# Mutating a minibinder against an alphaproteobacterial acetyltransferase

The binder covers an exposed strand edge on the target, the helix lying beside it and part of the N-terminal loop. This surface mixes hydrophobic side chains and backbone hydrogen-bonding groups with scattered charges. The target is an acetyltransferase family protein from Alphaproteobacteria, possibly just one domain of it, and the binder has 75 residues.

Target sequence: MFTAESDNQEILGFVIGKLMPALEVYNPGGLTLMIDDFCVQSENLWQSVGAKLIEETKAAAKARGATQILIVCGAHDHPKRKFLSEQNLQVASEWFVGGIA

Starting binder: QAEEPELEYEFDPDVEILIVVIPSKPPKNFVEFLRRVLEMHRRRKGSRRRGRYRVYVRVRRVDGNYHILFRLKRV

A model of the two together, with the target as the first chain:
């Protein structure tokens, strides 16, 4: 499929994070890389592109003094959740939301 | 009372890391490419970037794709 928008790069996946002190509730001590956005173009890319992104992200964080990563995952993003559980990561917390009517 | 944890993540521009994977040749203008990625992220997540940044870029070829590593340091 070709797009009408010229010169736009196709993006297969990306990660965005920042270093911060570890949150007390997850506390191993030291710095944590807080990854607030991590996605791949389609779910079949988790095991390839996603896996390389995790590997690279851990290396970049470790080089800058981090001892932990923390990744946000939507409750209903089942492909991402399954992938993360296979990456030697564990659920650290869950957020519950509801309206106040 | 206990401190609110979310205050620690509001903003720390000196340590932001982005890695973007593309299947084709790297863009000629990395700063413009980065701006588009950050705008896409902002529209999807509401995240904000404020101030001026020095941008460091590295490109690697991995499994037939290009991995562009950005580091943002606030100036």
């Amino acid at each position: 499929m070709f797009t009408a928008e010229s010169d736009n790069q196709e993006i297969l996946g990306f990660v965005i994070g920042k270093l911060m002190p570890a949150l007390e509730v997850y506390n191993p001590g030291g710095l944590t890389l807080m990854i607030d956005d991590f996605c791949v173009q389609s779910e079949n890319l988790w095991q390839s592109v996603g896996a390389k992104l995790i590997e690279e992200t851990k290396a970049a964080a470790k080089a800058r003094g981090a001892t932990q990563i923390l990744i946000v995952c939507g409750a209903h993003d089942h492909p991402k959740r399954k992938f993360l559980s296979e990456q030697n990561l564990q659920v650290a917390s869950e957020w519950f939301v509801g309206g106040i009517a | 009372q206990a401190e609110e944890p979310e205050l620690e993540y509001e903003f720390d521009p000196d340590v932001e890391i982005l890695i973007v994977v593309i299947p084709s040749k790297p863009p000629k203008n990395f700063v413009e490419f980065l701006r588009r990625v950050l705008e896409m992220h902002r529209r999807r997540k509401g995240s904000r970037r404020r101030g001026r940044y020095r941008v460091y870029v590295r490109v690697r070829r991995v499994d037939g794709n290009y991995h562009i590593l950005f580091r943002l340091k606030r100036v």

All structures here are computer models, and the outcomes are predicted from them rather than measured. Each round mutates the best binder so far, called the parent sequence, and is compared with it.

At the start, the binder's first strand pairs with the target's strand, with binder V15, I17, I19 and V21 on the side facing the target's helix. The binder's own helix lies over target I11, F14 and D37.

## Round 1: R49E

R49E is predicted to leave binding about unchanged. The binder's loop arginine only grazes target I16, whereas glutamate forms a salt bridge with target K18. Binder R74 also ends up near that lysine, so repulsion may offset the new pairing. The parent sequence stays.

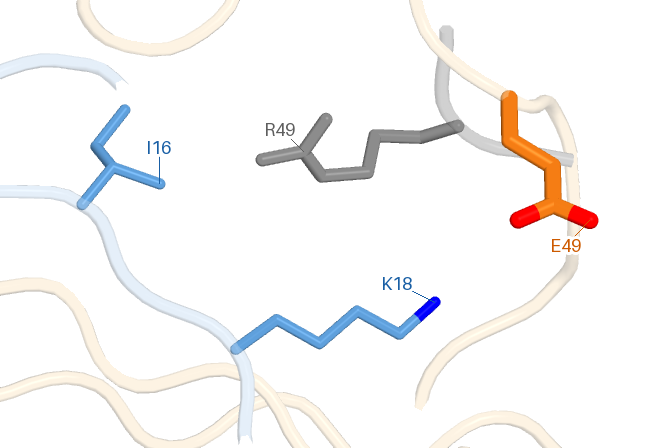
R49E beside target I16 and K18, with the old side chain in gray, the new one in orange and target residues in blue. In every panel, a dashed line is a polar contact in that particular model; the text counts only contacts that most of the models share.

## Round 2: P23K+F33E

The predicted effect of P23K+F33E is negative. At the end of the binder's first strand, K23 keeps proline's contact with target L12 and adds a backbone hydrogen bond to target E10. In the helix, E33 retains target Q9 but loses the phenylalanine's packing on target I11, while binder V20 leaves target F14. Lost hydrophobic cover may outweigh the new bond, and the pair is dropped.

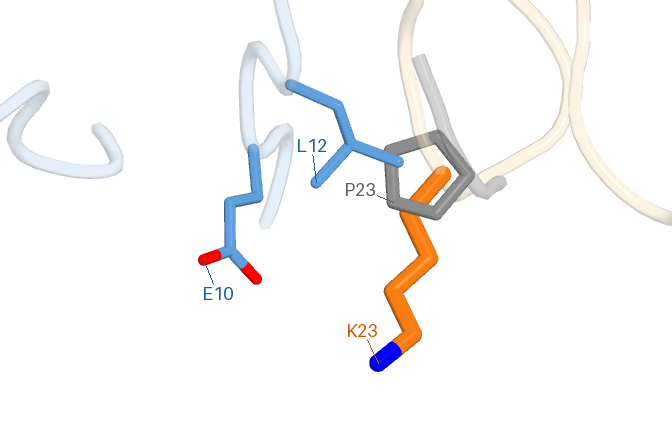
P23K with target E10 and L12.

## Round 3: E6D

E6D gives a predicted gain. Neither acid at this binder loop position touches the target consistently. Binder F11 picks up packing on target L31, which suggests an indirect effect, though the contacts do not establish the cause. E6D enters the parent sequence.

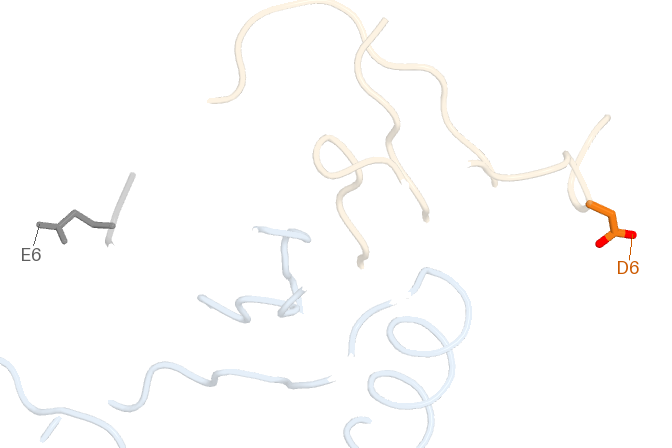
E6D, with the old binder laid onto the new pose and no target residue close enough to draw.

## Round 4: I17V+S24R

Together, I17V+S24R are predicted to impair binding. The smaller V17 keeps the strand's hydrogen bond to target G17 and its contact with A60, adding target L33 and R64. In the loop, S24 only brushes target N8 and Q9, while R24 forms a salt bridge with target D7.

However, binder V15 loses its backbone bond and packing with target L19, and binder F11 leaves target L31. That loosening may explain the result. Neither mutation is kept.

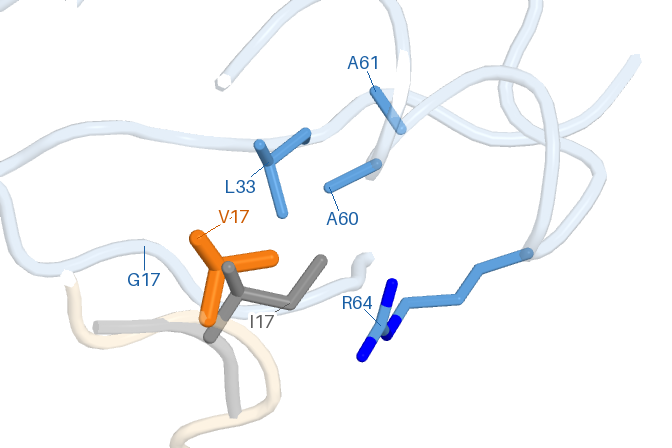
I17V among target G17, L33, A60, A61 and R64.

## Round 5: L18F+H41M

L18F+H41M brings a large predicted loss. The pose shifts: strand residue 18 leaves target I16, bonds to the backbone of target G17 and packs on target L19, A60, A61 and R64. Binder E16 takes over V15's bond to target L19.

In the helix, methionine keeps target I16 but loses histidine's hydrogen bond and packing with target D37. Either the bulky ring or the missing polar contact could be responsible, and both mutations are discarded.

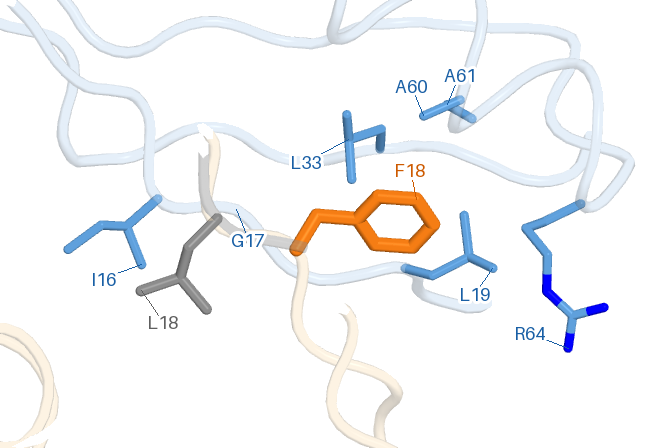
L18F with target I16, G17, L19, L33, A60, A61 and R64.

## Round 6: V20P+I22V

For V20P+I22V, the predicted effect is strongly negative. In the parent sequence, both strand residues rest on target I11, and V20 also on target F14. The variant cannot be placed reliably, so its contacts are unknown. Proline lacks a backbone NH and fits poorly within a sheet, making it the likelier culprit. The parent sequence is retained.

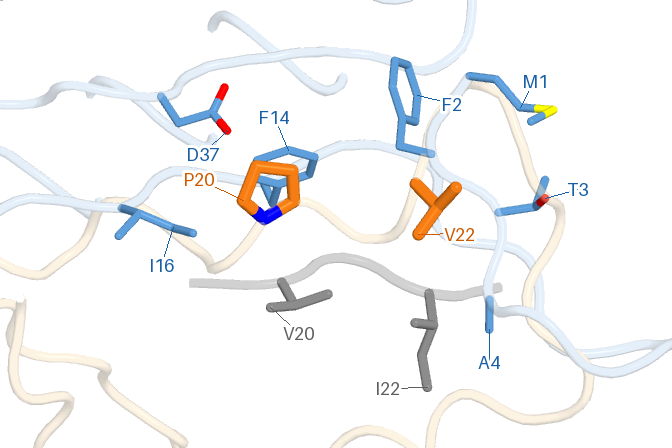
V20P+I22V laid onto the earlier design's pose, near target residues including F2, F14, I16 and D37.

## Round 7: R49K

R49K is predicted to impair binding. Arginine's faint contact with target I16 disappears, and binder R44 stops packing on target F14. Since glutamate is tolerated here, the position does not simply require arginine, and the contacts leave the loss largely unexplained. R49 stays.

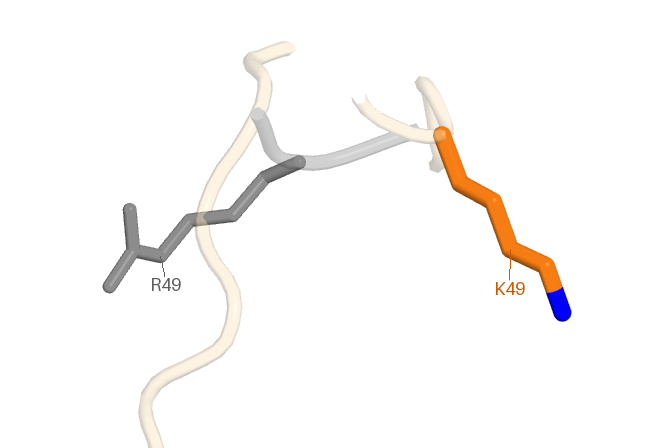
R49K, with the old binder laid onto the new pose and no target residue near enough to show.

## Round 8: I19Y+V21W

The predicted loss from I19Y+V21W is large. Both strand positions keep their backbone bonds. Y19 trades target L53 and E56 for T57, while W21 adds target K52 to valine's contacts with L12, V49 and L53.

Farther along, binder I17 leaves target A60 and binder V15 detaches from target L19. The aromatic rings may be too large for the space beside the target's helix, levering the strand away. The pair is rejected.

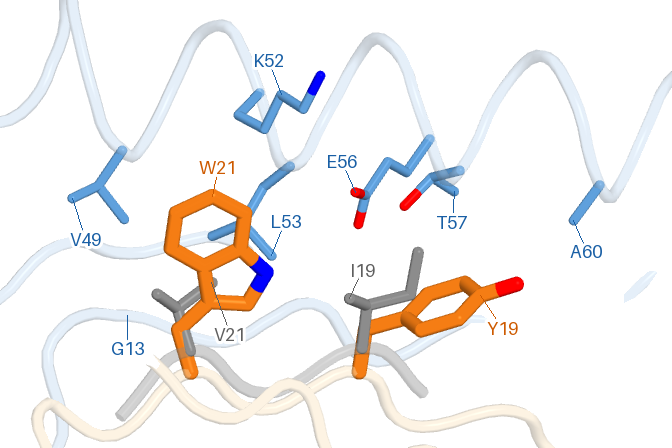
V21W and I19Y against target G13, V49, K52, L53, E56, T57 and A60.

## Round 9: E16Q+L18R

E16Q+L18R is predicted to impair binding severely. Binder E16 lies against target K18, a complementary charge, whereas neutral Q16 only skims target G17. R18 still packs on target I16, but brings a charge to a hydrophobic partner. Binder V15 also loses its backbone bond to target L19. Either mutation could unsettle this end of the strand, and neither is carried forward.

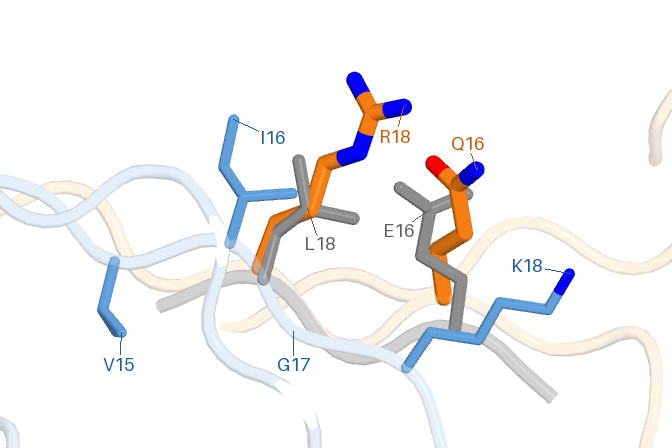
L18R and E16Q alongside target V15, I16, G17 and K18.

## Round 10: V15K+K45H

With V15K+K45H comes a large predicted loss. Loop residue 15 gives up its backbone bond and packing with target L19 to reach target I16 and form a salt bridge with target D36. In the helix, H45 stays against target D37 and adds a bond to the backbone of D36.

Binder F11 and R44 also lose target L31 and F14, respectively. The new polar contacts apparently cannot replace what is lost, so the parent sequence stands.

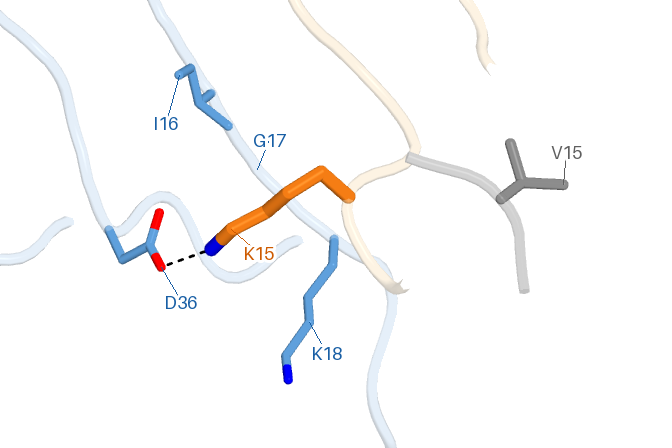
V15K near target I16, G17, K18 and D36, with the old binder laid onto the new pose.

## Round 11: P23A+S24R

The predicted effect of P23A+S24R is positive. Proline's packing on target E10 and L12 passes to R24, which also bonds to the backbone of E10, while A23 makes only light contact. The pose shifts, with the binder's strand sliding by one residue: L18, V20 and I22 now face the target's helix. Binder E16 replaces V15 against target L19 and forms a salt bridge with target R64.

Removing proline may let R24 extend the strand pairing. S24R also appears in round 4's predicted loss, and round 5 has a similar shift, so neither guarantees a gain. Both mutations join E6D in the parent sequence.

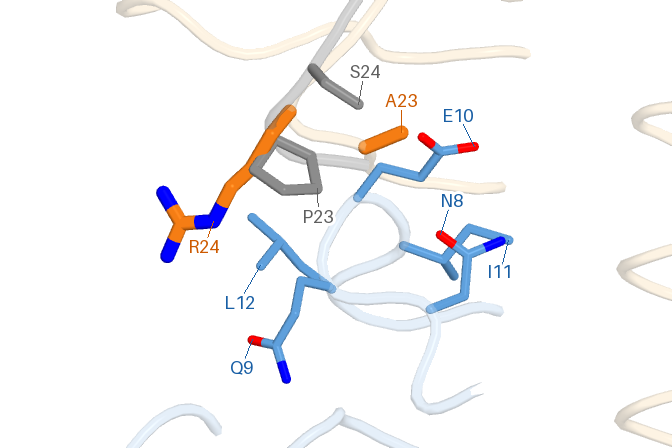
S24R and P23A beside target N8, Q9, E10, I11 and L12.

## Round 12: E10K

E10K has an essentially neutral predicted effect. Neither glutamate nor lysine at this binder loop position makes a lasting target contact, which probably explains why reversing the charge matters so little. It is not adopted.

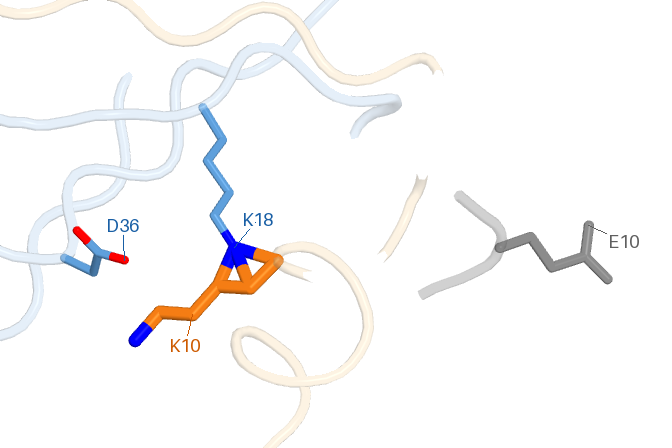
E10K near target K18 and D36, with the old binder laid onto the new pose.

## Round 13: K25R

No clear predicted gain or loss follows K25R. Both side chains reach from the binder's loop to pack on target E10, and either offers a long, positive partner for that acid. K25 remains.

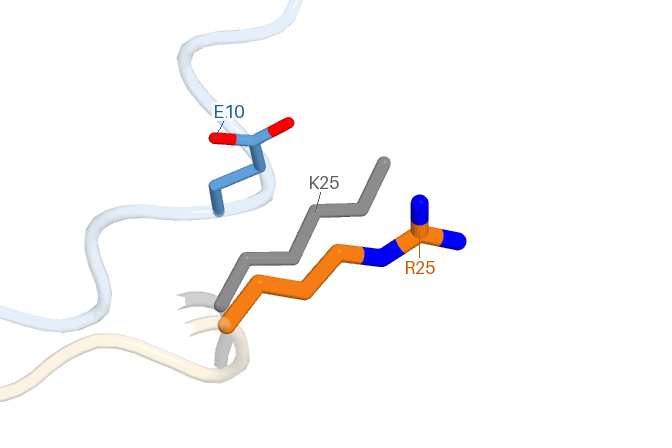
K25R next to target E10.

## Round 14: D63E+N65D

D63E+N65D is predicted to leave binding much as it is. The longer loop acid preserves the salt bridge with target K52, and residue 65, in the binder's third strand, has only a glancing contact with target L12 either way. The parent sequence is unchanged.

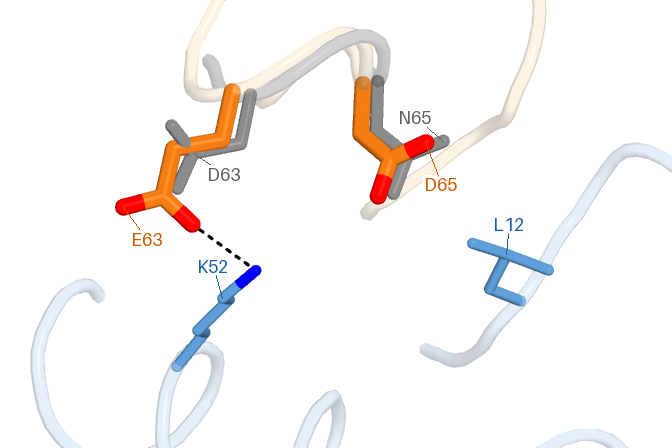
D63E and N65D with target L12 and K52.

## Round 15: R44N+D63Y

R44N+D63Y produces a predicted loss. Binder R44 reaches from the helix to bond with the backbone of target M1, pack on target D37 and C39, and form a salt bridge with D37. The shorter, neutral asparagine retains only D37, through packing and a hydrogen bond.

Y63 loses the salt bridge to target K52, and binder K45 gains a bond to the backbone of target D36. Lost charge pairing is a plausible cause, though the mutations' shares cannot be separated. Both are dropped.

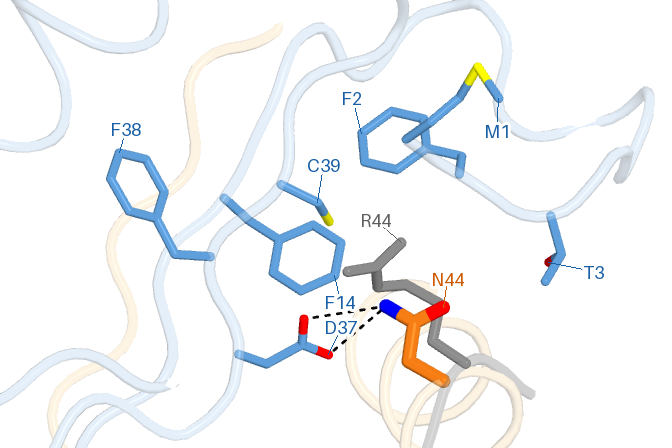
R44N among target residues including M1, F14, D37 and C39.

## Round 16: I17V

On its own, I17V makes little predicted difference. Since the strand slid, residue 17 only brushes target I16, G17 and K18, and valine does likewise. At target E10, binder K25 gains a salt bridge as R24 loses packing. With the pose changed, this cannot settle what I17V does in round 4. I17 stays.

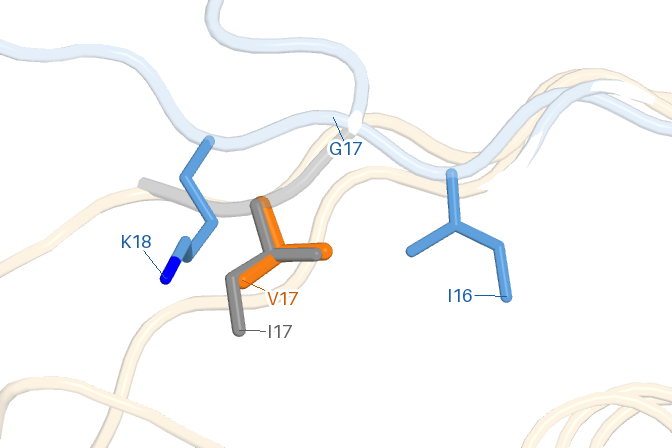
I17V near target I16, G17 and K18.

## Round 17: R71E

The predicted effect of R71E is negligible. Binder R71, in the third strand, lies against target R64 despite their like charges. Glutamate removes that repulsion but hardly reaches R64, and binder E16 loses its own salt bridge there while binder V15 gains packing on target L19. These changes may cancel, and the mutation is not kept.

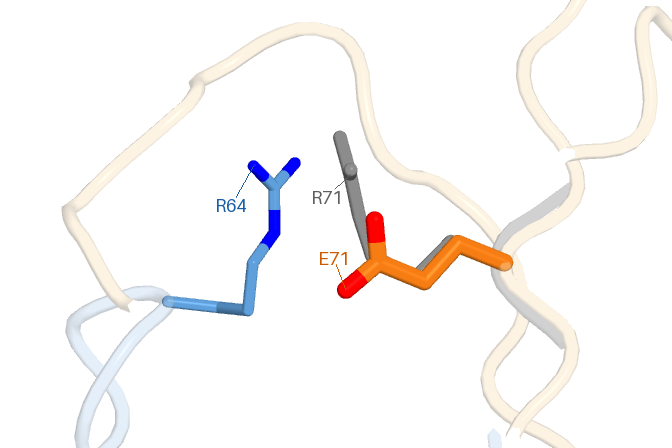
R71E beside target R64.

## Round 18: I22E+K45R

I22E+K45R leaves predicted binding about level. E22 keeps the backbone bonds to target L12 and G13 and the packing on target L12, V49 and L53, losing only K52. R45 exchanges packing on target D37 for a bond to the backbone of target D36.

Binder V20 and R60 gain packing on target E56, and binder D63 on target K52. Glutamate's methylene groups may partly stand in for isoleucine here. The parent sequence carries on.

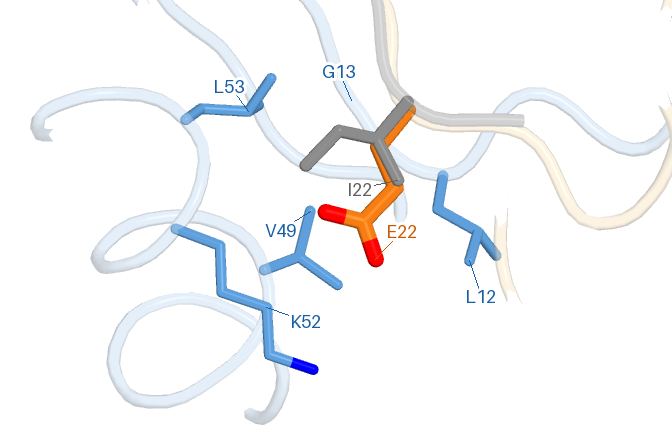
I22E with target L12, G13, V49, K52 and L53.

## Round 19: R71S

R71S is predicted neither to improve nor to impair binding appreciably. Serine scarcely contacts target R64, and binder R44 loses its bond to the backbone of target M1. As with glutamate, relieving the like-charge contact brings no evident benefit, so R71 stays.

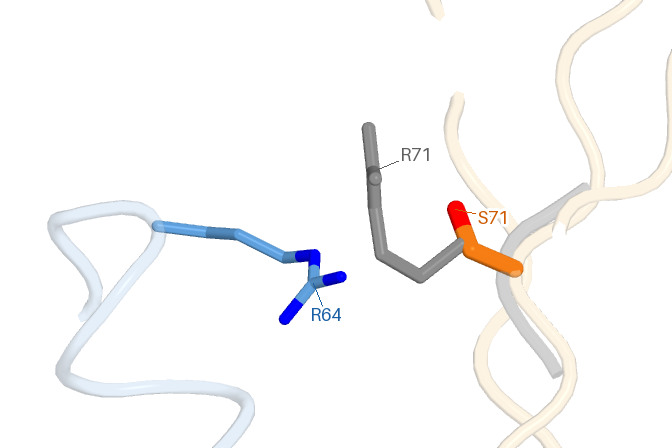
R71S beside target R64.

## What the predictions favor

The best design is the round 11 sequence, carrying E6D+P23A+S24R, with a large predicted gain over the start and a confidently modeled interface.

Final binder: QAEEPDLEYEFDPDVEILIVVIARKPPKNFVEFLRRVLEMHRRRKGSRRRGRYRVYVRVRRVDGNYHILFRLKRV

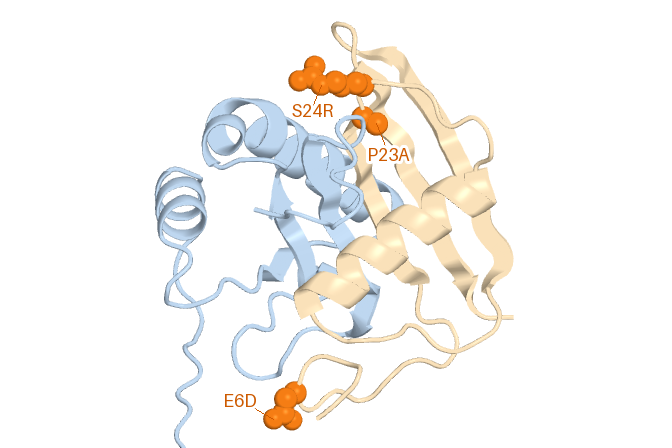
The whole final complex, with the target in pale blue, the binder in pale orange and side chains that differ from the start as orange spheres.

The predictions favor a continuous strand along the target's edge. Binder E16, L18, V20, I22 and R24 bond to the backbone from target L19 through to E10. Moderate-sized aliphatic side chains suit positions 18 and 20, facing target L33, A60, L53 and T57, while position 22 also accepts glutamate alongside K45R. On the strand's other face, binder I19 and V21 cover target I16 and F14.

The binder's helix supplies hydrophobic F33, V37 and M40 over target I11 and F14, with H41 and the long, positive R44 meeting target D37. Around the rim, acids at binder 16 and 63 complement target R64 and K52. Several of these preferences rest on contacts or paired mutations, so they remain inferences.

The predictions argue against proline in the middle of the paired strand, bulky aromatics facing the target's helix, and trading backbone pairing for peripheral salt bridges. They show little preference among the side chains tried at binder 10, 25 and 71.